The target is the RNA polymerase subunit sigma-24 from Bacillota: MDYKHEQLVDMDVPMAKNGDGEAFGRLIHKNKHSMYRIAKSILKNEYDAEDAIGAAILHAYAKIYSLRKNENFSHWLLKILINECYAIIRKRTKEIYTSEFIAAQGTYEDKHNDDELTNSLNYLEDDQKIVVILFYYEDMSLKDISKTLHVPEGTVKSRLYRAKGKLRDILGNSI

The starting binder is a 70-residue miniprotein: MSEAKKVIKFFKELVELLASVMPKGISKRLKKTLKEIAKERLKNLSKEDRDEIERELFKIARKVFKGKKK

Predicted structure:
Amino acid sequence: MDYKHEQLVDMDVPMAKNGDGEAFGRLIHKNKHSMYRIAKSILKNEYDAEDAIGAAILHAYAKIYSLRKNENFSHWLLKILINECYAIIRKRTKEIYTSEFIAAQGTYEDKHNDDELTNSLNYLEDDQKIVVILFYYEDMSLKDISKTLHVPEGTVKSRLYRAKGKLRDILGNSI
Amino acid sequence: MSEAKKVIKFFKELVELLASVMPKGISKRLKKTLKEIAKERLKNLSKEDRDEIERELFKIARKVFKGKKK
């Protein structure tokens, strides 16, 4: 990886819109960790998370020509991913309608990749965790989070507020 | 670079990108979606270009899918 112009990442967006597959690949790679973090947070199942990521990549490829000039590529891509994740959840809810077995097994245990803040996210409720990730890690506005998650903006605010309180309790007052 | 070579390069890069994020293999659903994208890219090309691309995509698929047998 010998790119001395890494800070020119925005040029990859117009190149990818024009059919440049290497530029598209670079855009995806820059977002790979964010995509994994979000998909695993929503789906709890590594196979489903990878499938959602693959689907998001293919949909982003098919739609990137329609990405507006003033839109943030990363936020646009993550919105596509989150929609794919929720589609998988809706499908699995139909399949599990008569079975309650899987609901108790959703805990993923992180090994040794953690700073203190990332570990603390695992103590949050799922709906709080995704909002914290989108707001603090992905720098999304409350309005964009509301649109992306299909919840009212007030709900986003209350989830952040409660998450902040839990994180303060876990981390002490080192905010 | 010919149009056929551009399409082959693009799909090779796309398949490799998918493989990098899906180490356990590409699902049947995603394989079908990838085939649909390929079909759309090929429909406006000459028969000669389509035949060349199909040969090269077959080679790429063999490498990617046979290497993931385990």
């Amino acid at each position: 990886m010998d790119y001395k112009h890494e800070q020119l990442v925005d040029m990859d967006v117009p190149m990818a819109k024009n059919g440049d597959g290497e530029a598209f690949g670079r855009l995806i790679h820059k977002n790979k960790h964010s995509m994994y973090r979000i998909a695993k947070s929503i789906l709890k199942n590594e196979y489903d998370a990878e499938d959602a990521i693959g689907a998001a990549i293919l949909h982003a490829y098919a739609k990137i020509y329609s990405l507006r000039k003033n839109e943030n590529f990363s936020h646009w891509l993550l919105k596509i991913l989150i929609n794919e994740c929720y589609a998988i959840i809706r499908k699995r809810t139909k399949e599990i309608y008569t079975s309650e077995f899987i609901a108790a097994q959703g805990t993923y245990e992180d090994k040794h990749n953690d700073d203190e803040l990332t570990n603390s996210l695992n103590y949050l409720e799922d709906d709080q965790k995704i909002v914290v990730i989108l707001f603090y890690y992905e720098d999304m506005s409350l309005k964009d989070i509301s649109k992306t998650l299909h919840v009212p903006e007030g709900t986003v605010k209350s989830r952040l507020y409660r998450a902040k309180g839990k994180l303060r309790d876990i981390l002490g007052n080192s905010i | 670079m010919s149009e056929a070579k551009k399409v082959i390069k693009f799909f090779k890069e796309l398949v490799e990108l998918l493989a990098s994020v899906m180490p356990k293999g590409i699902s049947k659903r995603l394989k079908k979606t990838l085939k649909e994208i390929a079909k759309e890219r090929l429909k406006n090309l000459s028969k000669e270009d389509r035949d060349e691309i199909e040969r090269e995509l077959f080679k790429i698929a063999r490498k990617v899918f046979k290497g993931k047998k385990k």

The site is mostly helical. The target offers nonpolar surface at Phe24, Ile28, Ile53, Ile57, Leu58 and Tyr61, acidic groups at Glu22, Glu46, Glu50 and Asp51, and polar side chains at His29 and Lys32. The binder meets it with its first two helices and the loop between them. Every structure and change in binding described here is computed, and none has been confirmed by measurement. Mutations are always in the binder, and each mutant is compared with the parent sequence, the best design up to that point.

Q: Leu30, in the binder's second helix, packs against target Gly54, Ala55 and Leu58. Would you expect L30N to loosen the hold?

A: No, it is predicted to tighten it greatly, and this mutant becomes the parent sequence. Asn30 keeps contact with Ala55 and Leu58 while hydrogen bonding to the side chain and backbone of target Asp51. Binder Met22 also gains contact with target Gly54. A small amide probably suits this border between charged and nonpolar surface.

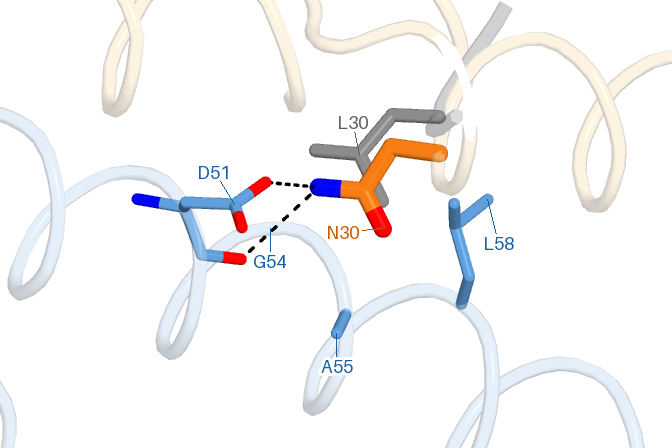
L30N is shown beside target Asp51, Gly54, Ala55 and Leu58, with the old side chain gray, the new one orange and the target blue. Dashes in these pictures mark polar contacts in a single prediction; the text counts only contacts that most of the models share.

Q: In the first helix, binder Phe10 touches target Tyr61, and Leu17 lies against target Phe24, Gly25, Ile28, His29 and Ile57. In the second, Asn30 bonds to target Asp51 and Leu34 touches target Leu58. Does the F10G, L17I, N30F, L34T mutant show enhanced affinity?

A: No, predicted affinity is greatly diminished, and no reliable complex emerges. Phenylalanine cannot make Asn30's side-chain hydrogen bonds, and glycine tends to weaken helices, but no single mutation can be blamed.

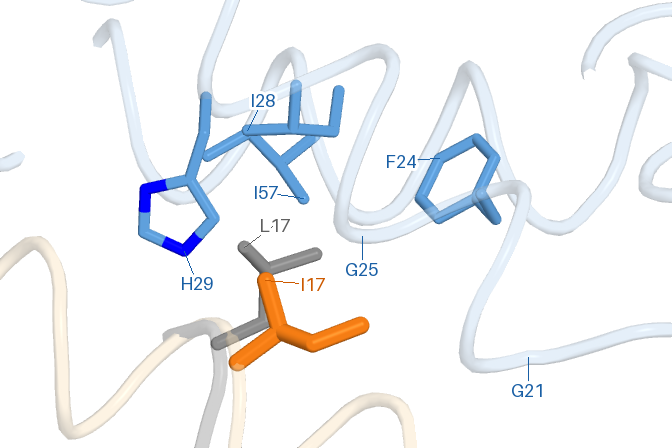
L17I is shown with target Phe24, Gly25, Ile28, His29 and Ile57.

Q: Binder Glu13 bonds to the backbone of target Gly21 near the like-charged Glu22, and Arg41 grazes target Tyr61. Would E13R and R41E, with F10L and L17F at the packing positions just described, likely compromise the hold?

A: Yes, severely, in the prediction. Arg13 forms a salt bridge with target Glu22 and Glu41 bonds to Tyr61, but Leu10 hardly reaches the target and Phe17 retains only Gly25. Binder Leu18, Val21 and Met22 lose contacts too. The lost packing may outweigh the polar gains.

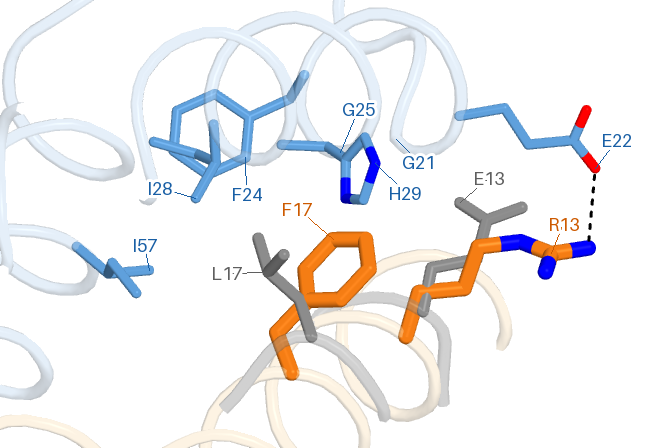
L17F and E13R are shown with target Gly21, Glu22, Phe24, Gly25 and Ile28.

Q: Ser20, in the binder's first helix, only brushes target His29, Lys32 and Tyr36. Would you expect S20E to loosen the hold?

A: No, the predicted hold is about the same, and the parent sequence stays. Glu20 hydrogen bonds to His29 and pairs with Lys32. Such exposed interactions may barely repay the cost of displacing water.

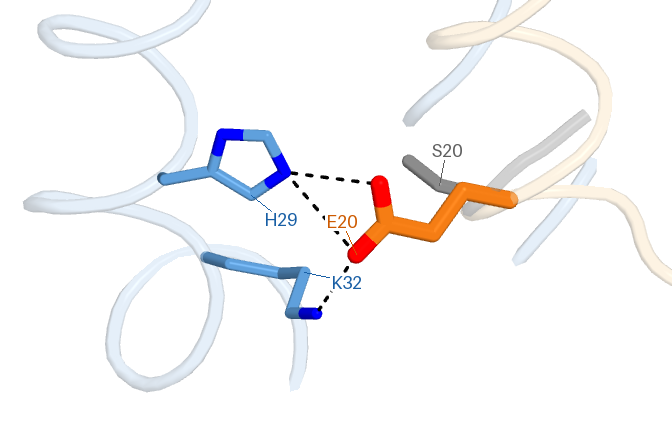
S20E is shown with target His29 and Lys32.

Q: Binder Leu14 packs on target Leu58 and Tyr61. Val21 packs on target Lys32, Ile53 and Ile57, and its backbone bonds to Tyr36. Does changing these along with Phe10 and Leu17, as F10K, L14I, L17A and V21E, enhance affinity?

A: No, modelled affinity falls sharply, with no dependable binding arrangement. Shrinking Leu17 and placing charges against nonpolar surface plausibly undermine the first helix's packing together.

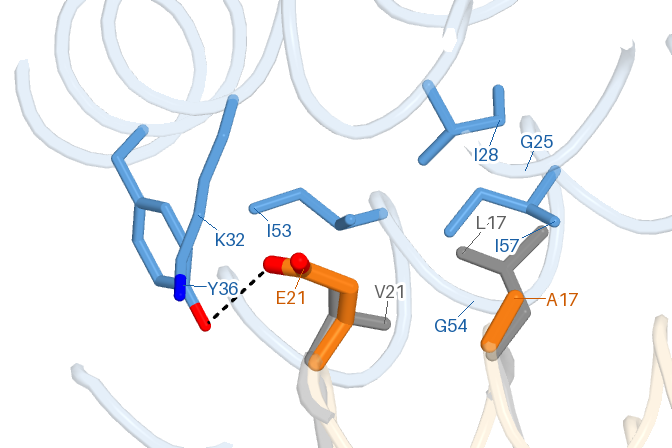
V21E and L17A are shown with target Ile28, Lys32, Tyr36, Ile53 and Ile57.

Q: Thr33, in the binder's second helix, rests on target Leu58. Would T33I likely compromise the hold?

A: Yes, the prediction is plainly weaker. Ile33 adds contact with target Ala55 and His59, and binder Lys24 and Asn30 gain packing. However, binder Val21 leaves target Ile53 and Met22 leaves target Glu50. The extra bulk may shift how the binder sits.

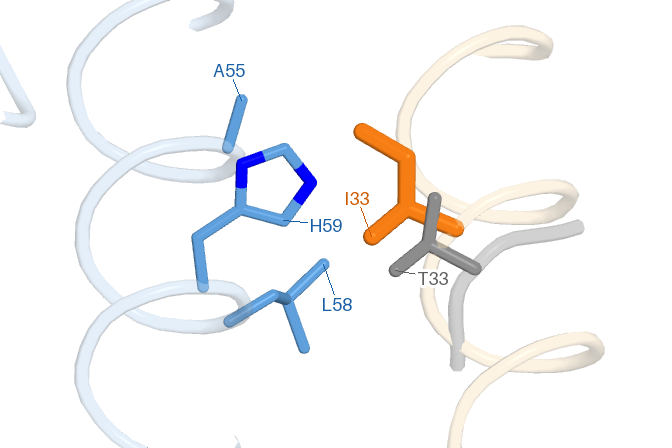
T33I is shown with target Ala55, Leu58 and His59.

Q: Next along that helix, Leu34 also packs on target Leu58. Would you expect L34R to loosen the hold?

A: Yes, it is predicted to loosen it greatly, leaving no convincing complex. A long, charged side chain probably fits poorly against Leu58 and may disturb packing between the binder's own helices.

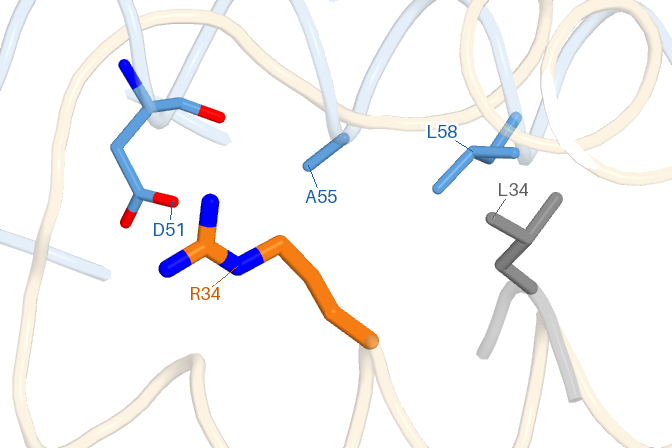
L34R is overlaid on the parent's pose near target Asp51, Ala55 and Leu58.

Q: Leu18, in the binder's first helix, covers target Gly54, Ile57 and Leu58. Does the L18K mutant show enhanced affinity?

A: No, computed affinity is far lower, and the binder finds no settled position. Glycine leaves room for a close nonpolar partner, whereas lysine would probably bury a charge there without compensation.

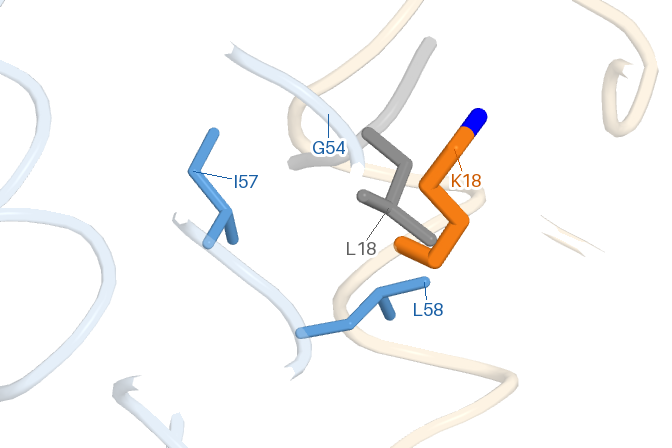
L18K is shown with target Gly54, Ile57 and Leu58.

Q: One turn earlier, binder Leu14 lies against target Leu58 and Tyr61. Would L14H likely compromise the hold?

A: Yes, the expected loss is large, and no trustworthy complex results. Histidine's flat, polar ring probably matches this surface poorly in both shape and chemistry.

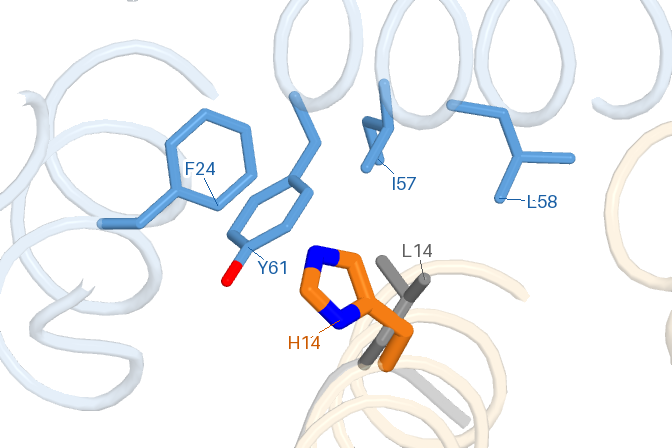
L14H is shown with target Phe24, Ile57, Leu58 and Tyr61.

Q: Binder Glu13 contacts target Gly21, Leu17 and Val21 both reach target Ile57, and Asn30 bonds to target Asp51. Would you expect E13V, L17I, V21I and N30D together to loosen the hold?

A: Yes, the modelled hold is far looser, with no clear docking position. Asp30 would put a negative charge beside Asp51, and the added beta-branched residues may strain the first helix. Their effects cannot be separated.

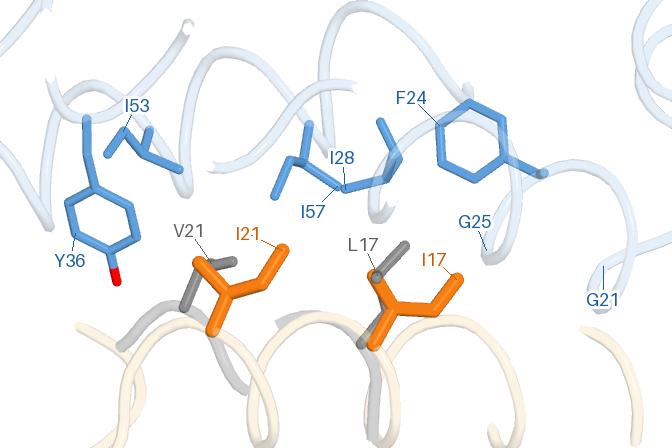
V21I and L17I are shown with target Phe24, Ile28, Tyr36, Ile53 and Ile57.

Q: Ile37, in the binder's second helix, touches target Leu58. Does the I37V mutant show enhanced affinity?

A: No, predicted affinity is comparable, so the parent sequence keeps Ile37. Val37 packs on target Tyr61 instead, suggesting that this position tolerates a slightly smaller nonpolar group.

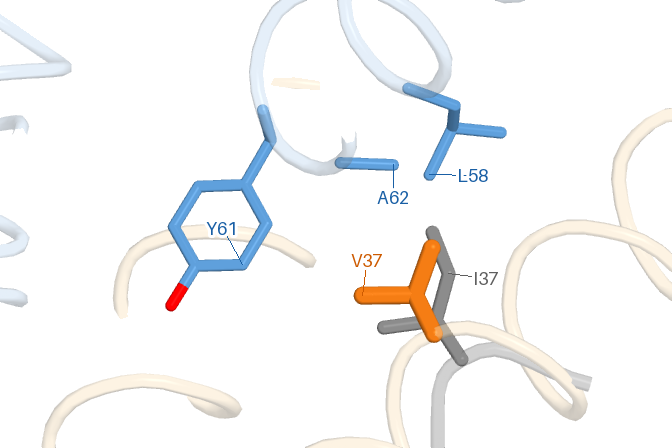
I37V is shown with target Leu58, Tyr61 and Ala62.

Q: Binder Arg29, in the second helix, forms salt bridges with target Asp51 and Glu84. Leu14 and Leu34 meet target Leu58, and Leu17 meets target Ile28 and its neighbors. Would L14K, L17I, R29W and L34D likely compromise the hold?

A: Yes, the prediction is far weaker and yields no credible complex. Tryptophan cannot keep those salt bridges, and the charges at 14 and 34 probably sit badly against nonpolar surface.

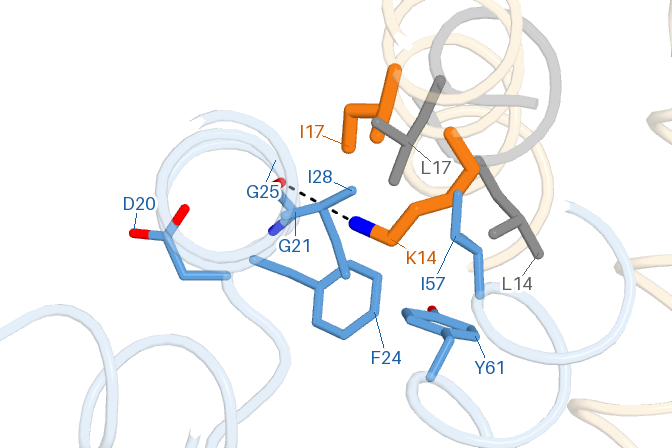
L17I and L14K are shown with target Phe24, Ile28, Ile57 and Tyr61.

Q: In the binder's loop, Met22 packs on target Glu50 and Gly54, and Pro23 on Glu50. Leu14 touches target Leu58, and Val21 target Ile53 and Ile57. Would you expect L14I, V21D, M22A and P23L to loosen the hold?

A: Yes, a large loss is predicted, with no reliable pose. Possible causes include aspartate facing the isoleucines and a loop that loses both methionine's bulk and proline's stiffness.

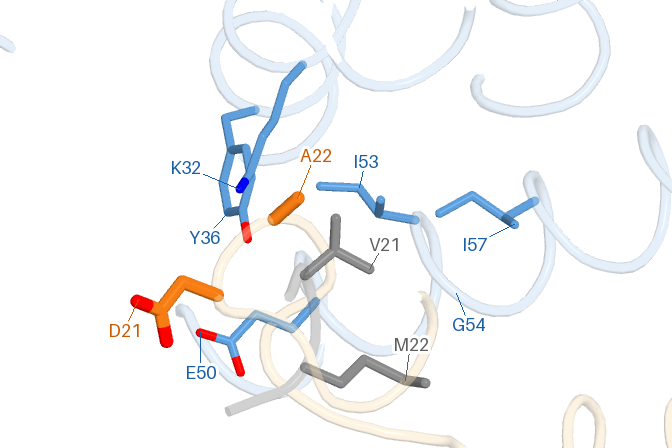
V21D and M22A are overlaid on the parent's pose near target Tyr36, Glu50, Ile53, Gly54 and Ile57.

Q: Binder Leu18 and Val21 share target Ile57, Arg29 pairs with target Asp51 and Glu84, and Ile37 touches target Leu58. Does the L18Y, V21L, R29H, I37F mutant show enhanced affinity?

A: No, computed affinity is much diminished. Tyr18 bonds to the backbone of target Gly54 but loses Leu58, and Leu21 reaches target His29 but leaves Ile53 and Ile57. His29 of the binder merely packs on target Asp51, whose backbone bond to Asn30 also disappears. Phe37 spreads over target Leu58, Tyr61 and Ala62, apparently without making up the difference.

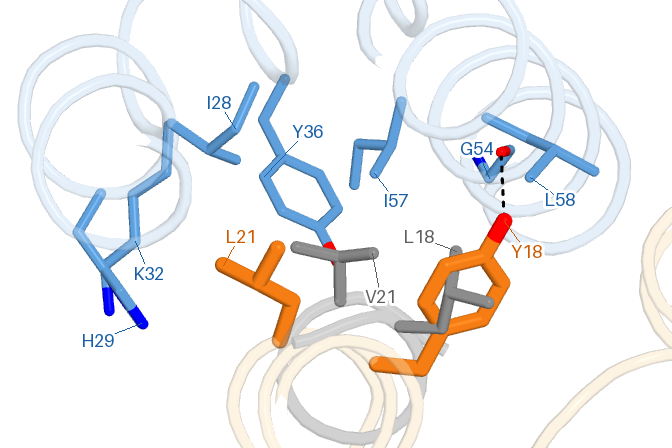
V21L and L18Y are shown with target His29, Lys32, Gly54, Ile57 and Leu58.

Q: Lys24, in the binder's loop, forms salt bridges with target Glu46 and Glu50. Phe10 and, faintly, Arg41 touch target Tyr61, while Leu17 spans target Phe24 to Ile57. Would F10L, L17F, K24Y and R41F likely compromise the hold?

A: Yes, considerably, according to the model. Phe41 packs on Tyr61, but Leu10 only skims the target, Phe17 loses target Phe24 and Gly25, and Tyr24 touches Glu50 without charge pairing. Poorer packing and lost salt bridges may both contribute.

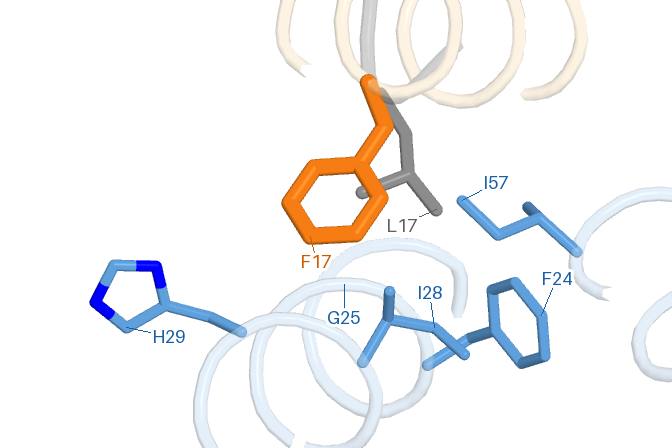
L17F is shown with target Phe24, Gly25, Ile28, His29 and Ile57.

Q: Binder Glu13 bonds to target Gly21, Leu14 packs on target Leu58 and Tyr61, Met22 covers target Glu50 and Gly54, and Arg41 grazes Tyr61. Would you expect E13L, L14R, M22R and R41Y to loosen the hold?

A: Yes, the predicted hold is far looser, and no well-defined complex forms. Arg14 is a reasonable suspect, since histidine alone is poorly tolerated there, though the other mutations may matter too.

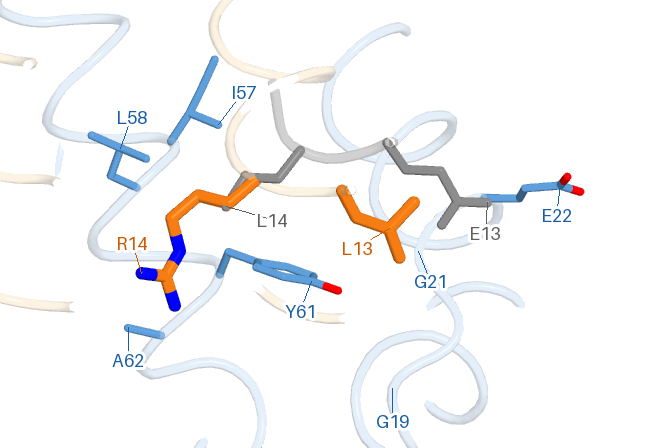
L14R and E13L are shown with target Gly21, Glu22, Leu58 and Tyr61.

Q: Binder Leu18 and Ile37 touch target Leu58, Lys24 pairs with target Glu46 and Glu50, and Asn30 bonds to target Asp51. Does the L18M, K24L, N30R, I37V mutant show enhanced affinity?

A: No, predicted affinity is plainly diminished. Met18 loses target Ile57, Val37 moves to Tyr61, and Leu24 trades salt bridges for packing and a backbone bond to Glu50. Arg30 pairs with Asp51, but binder Arg29 loses its salt bridges and lies near the like-charged target Lys91. The neighboring arginines may compete.

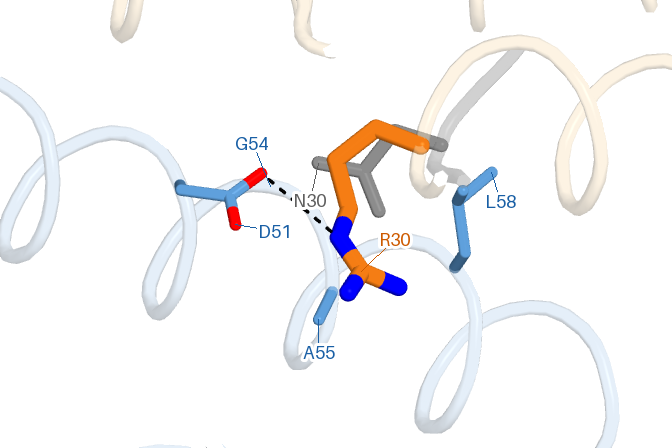
N30R is shown with target Asp51, Gly54, Ala55 and Leu58.

Q: Binder Phe10 packs on target Tyr61, Phe11 has no steady target contact, Ser20 brushes target His29 and Lys32, and Val21 packs on target Lys32, Ile53 and Ile57. Would F10N, F11L, S20E and V21M likely compromise the hold?

A: Unlikely; the hold is predicted to be plainly tighter, and this mutant becomes the parent sequence. Asn10 bonds to the backbone of target Gly19 and Gly21, Leu11 grazes Tyr61, and Glu20 engages His29 and Lys32. Met21 keeps valine's contacts and adds packing on target Tyr36. Binder Lys24 gains contacts, while Leu17 loses target Ile57. Since S20E alone changes little, the gain probably involves the other mutations, but none is tested separately.

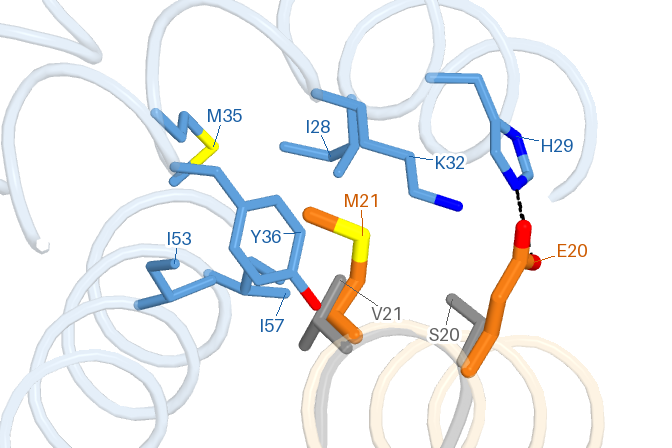
V21M and S20E are shown with target His29, Lys32, Tyr36, Ile53 and Ile57.

That mutant is the best design overall. It carries F10N, F11L, S20E, V21M and L30N, has a confidently modelled interface, and is predicted to bind far better than the start: MSEAKKVIKNLKELVELLAEMMPKGISKRNKKTLKEIAKERLKNLSKEDRDEIERELFKIARKVFKGKKK

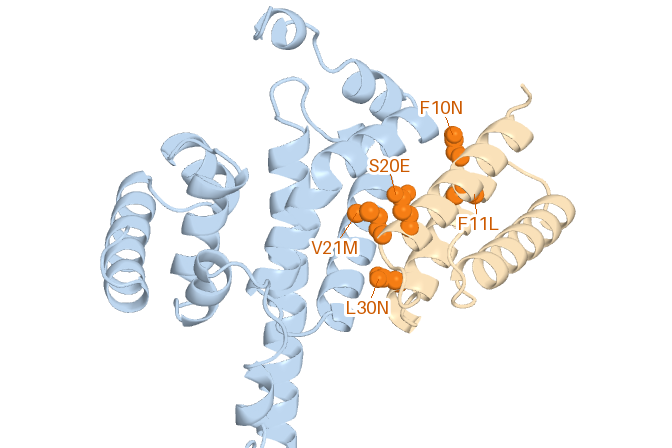
The final complex is shown with the target pale blue, the binder pale orange and the side chains that differ from the start as orange spheres.

For this target, the predictions favor a nonpolar center with well-placed polar groups around it. Leucines at binder positions 14, 18 and 34 cover target Ile57, Leu58 and Tyr61, and a charged or polar replacement tested alone at each causes a large predicted loss. Leu17 against target Phe24 and Ile28 also looks worth keeping, although it is only ever changed alongside other residues. Methionine fits at 21, threonine is preferred to isoleucine at 33, and either isoleucine or valine serves at 37.

Around that center, the clearest preference is for a small, neutral hydrogen-bonding side chain, Asn30, facing target Asp51. The best design also keeps Lys24 and Arg29 opposite target acids, and has Asn10 against exposed target backbone and Glu20 beside target Lys32. The predictions argue against burying charge in the center, crowding it with aromatic rings, or adding contacts at the expense of existing packing and salt bridges.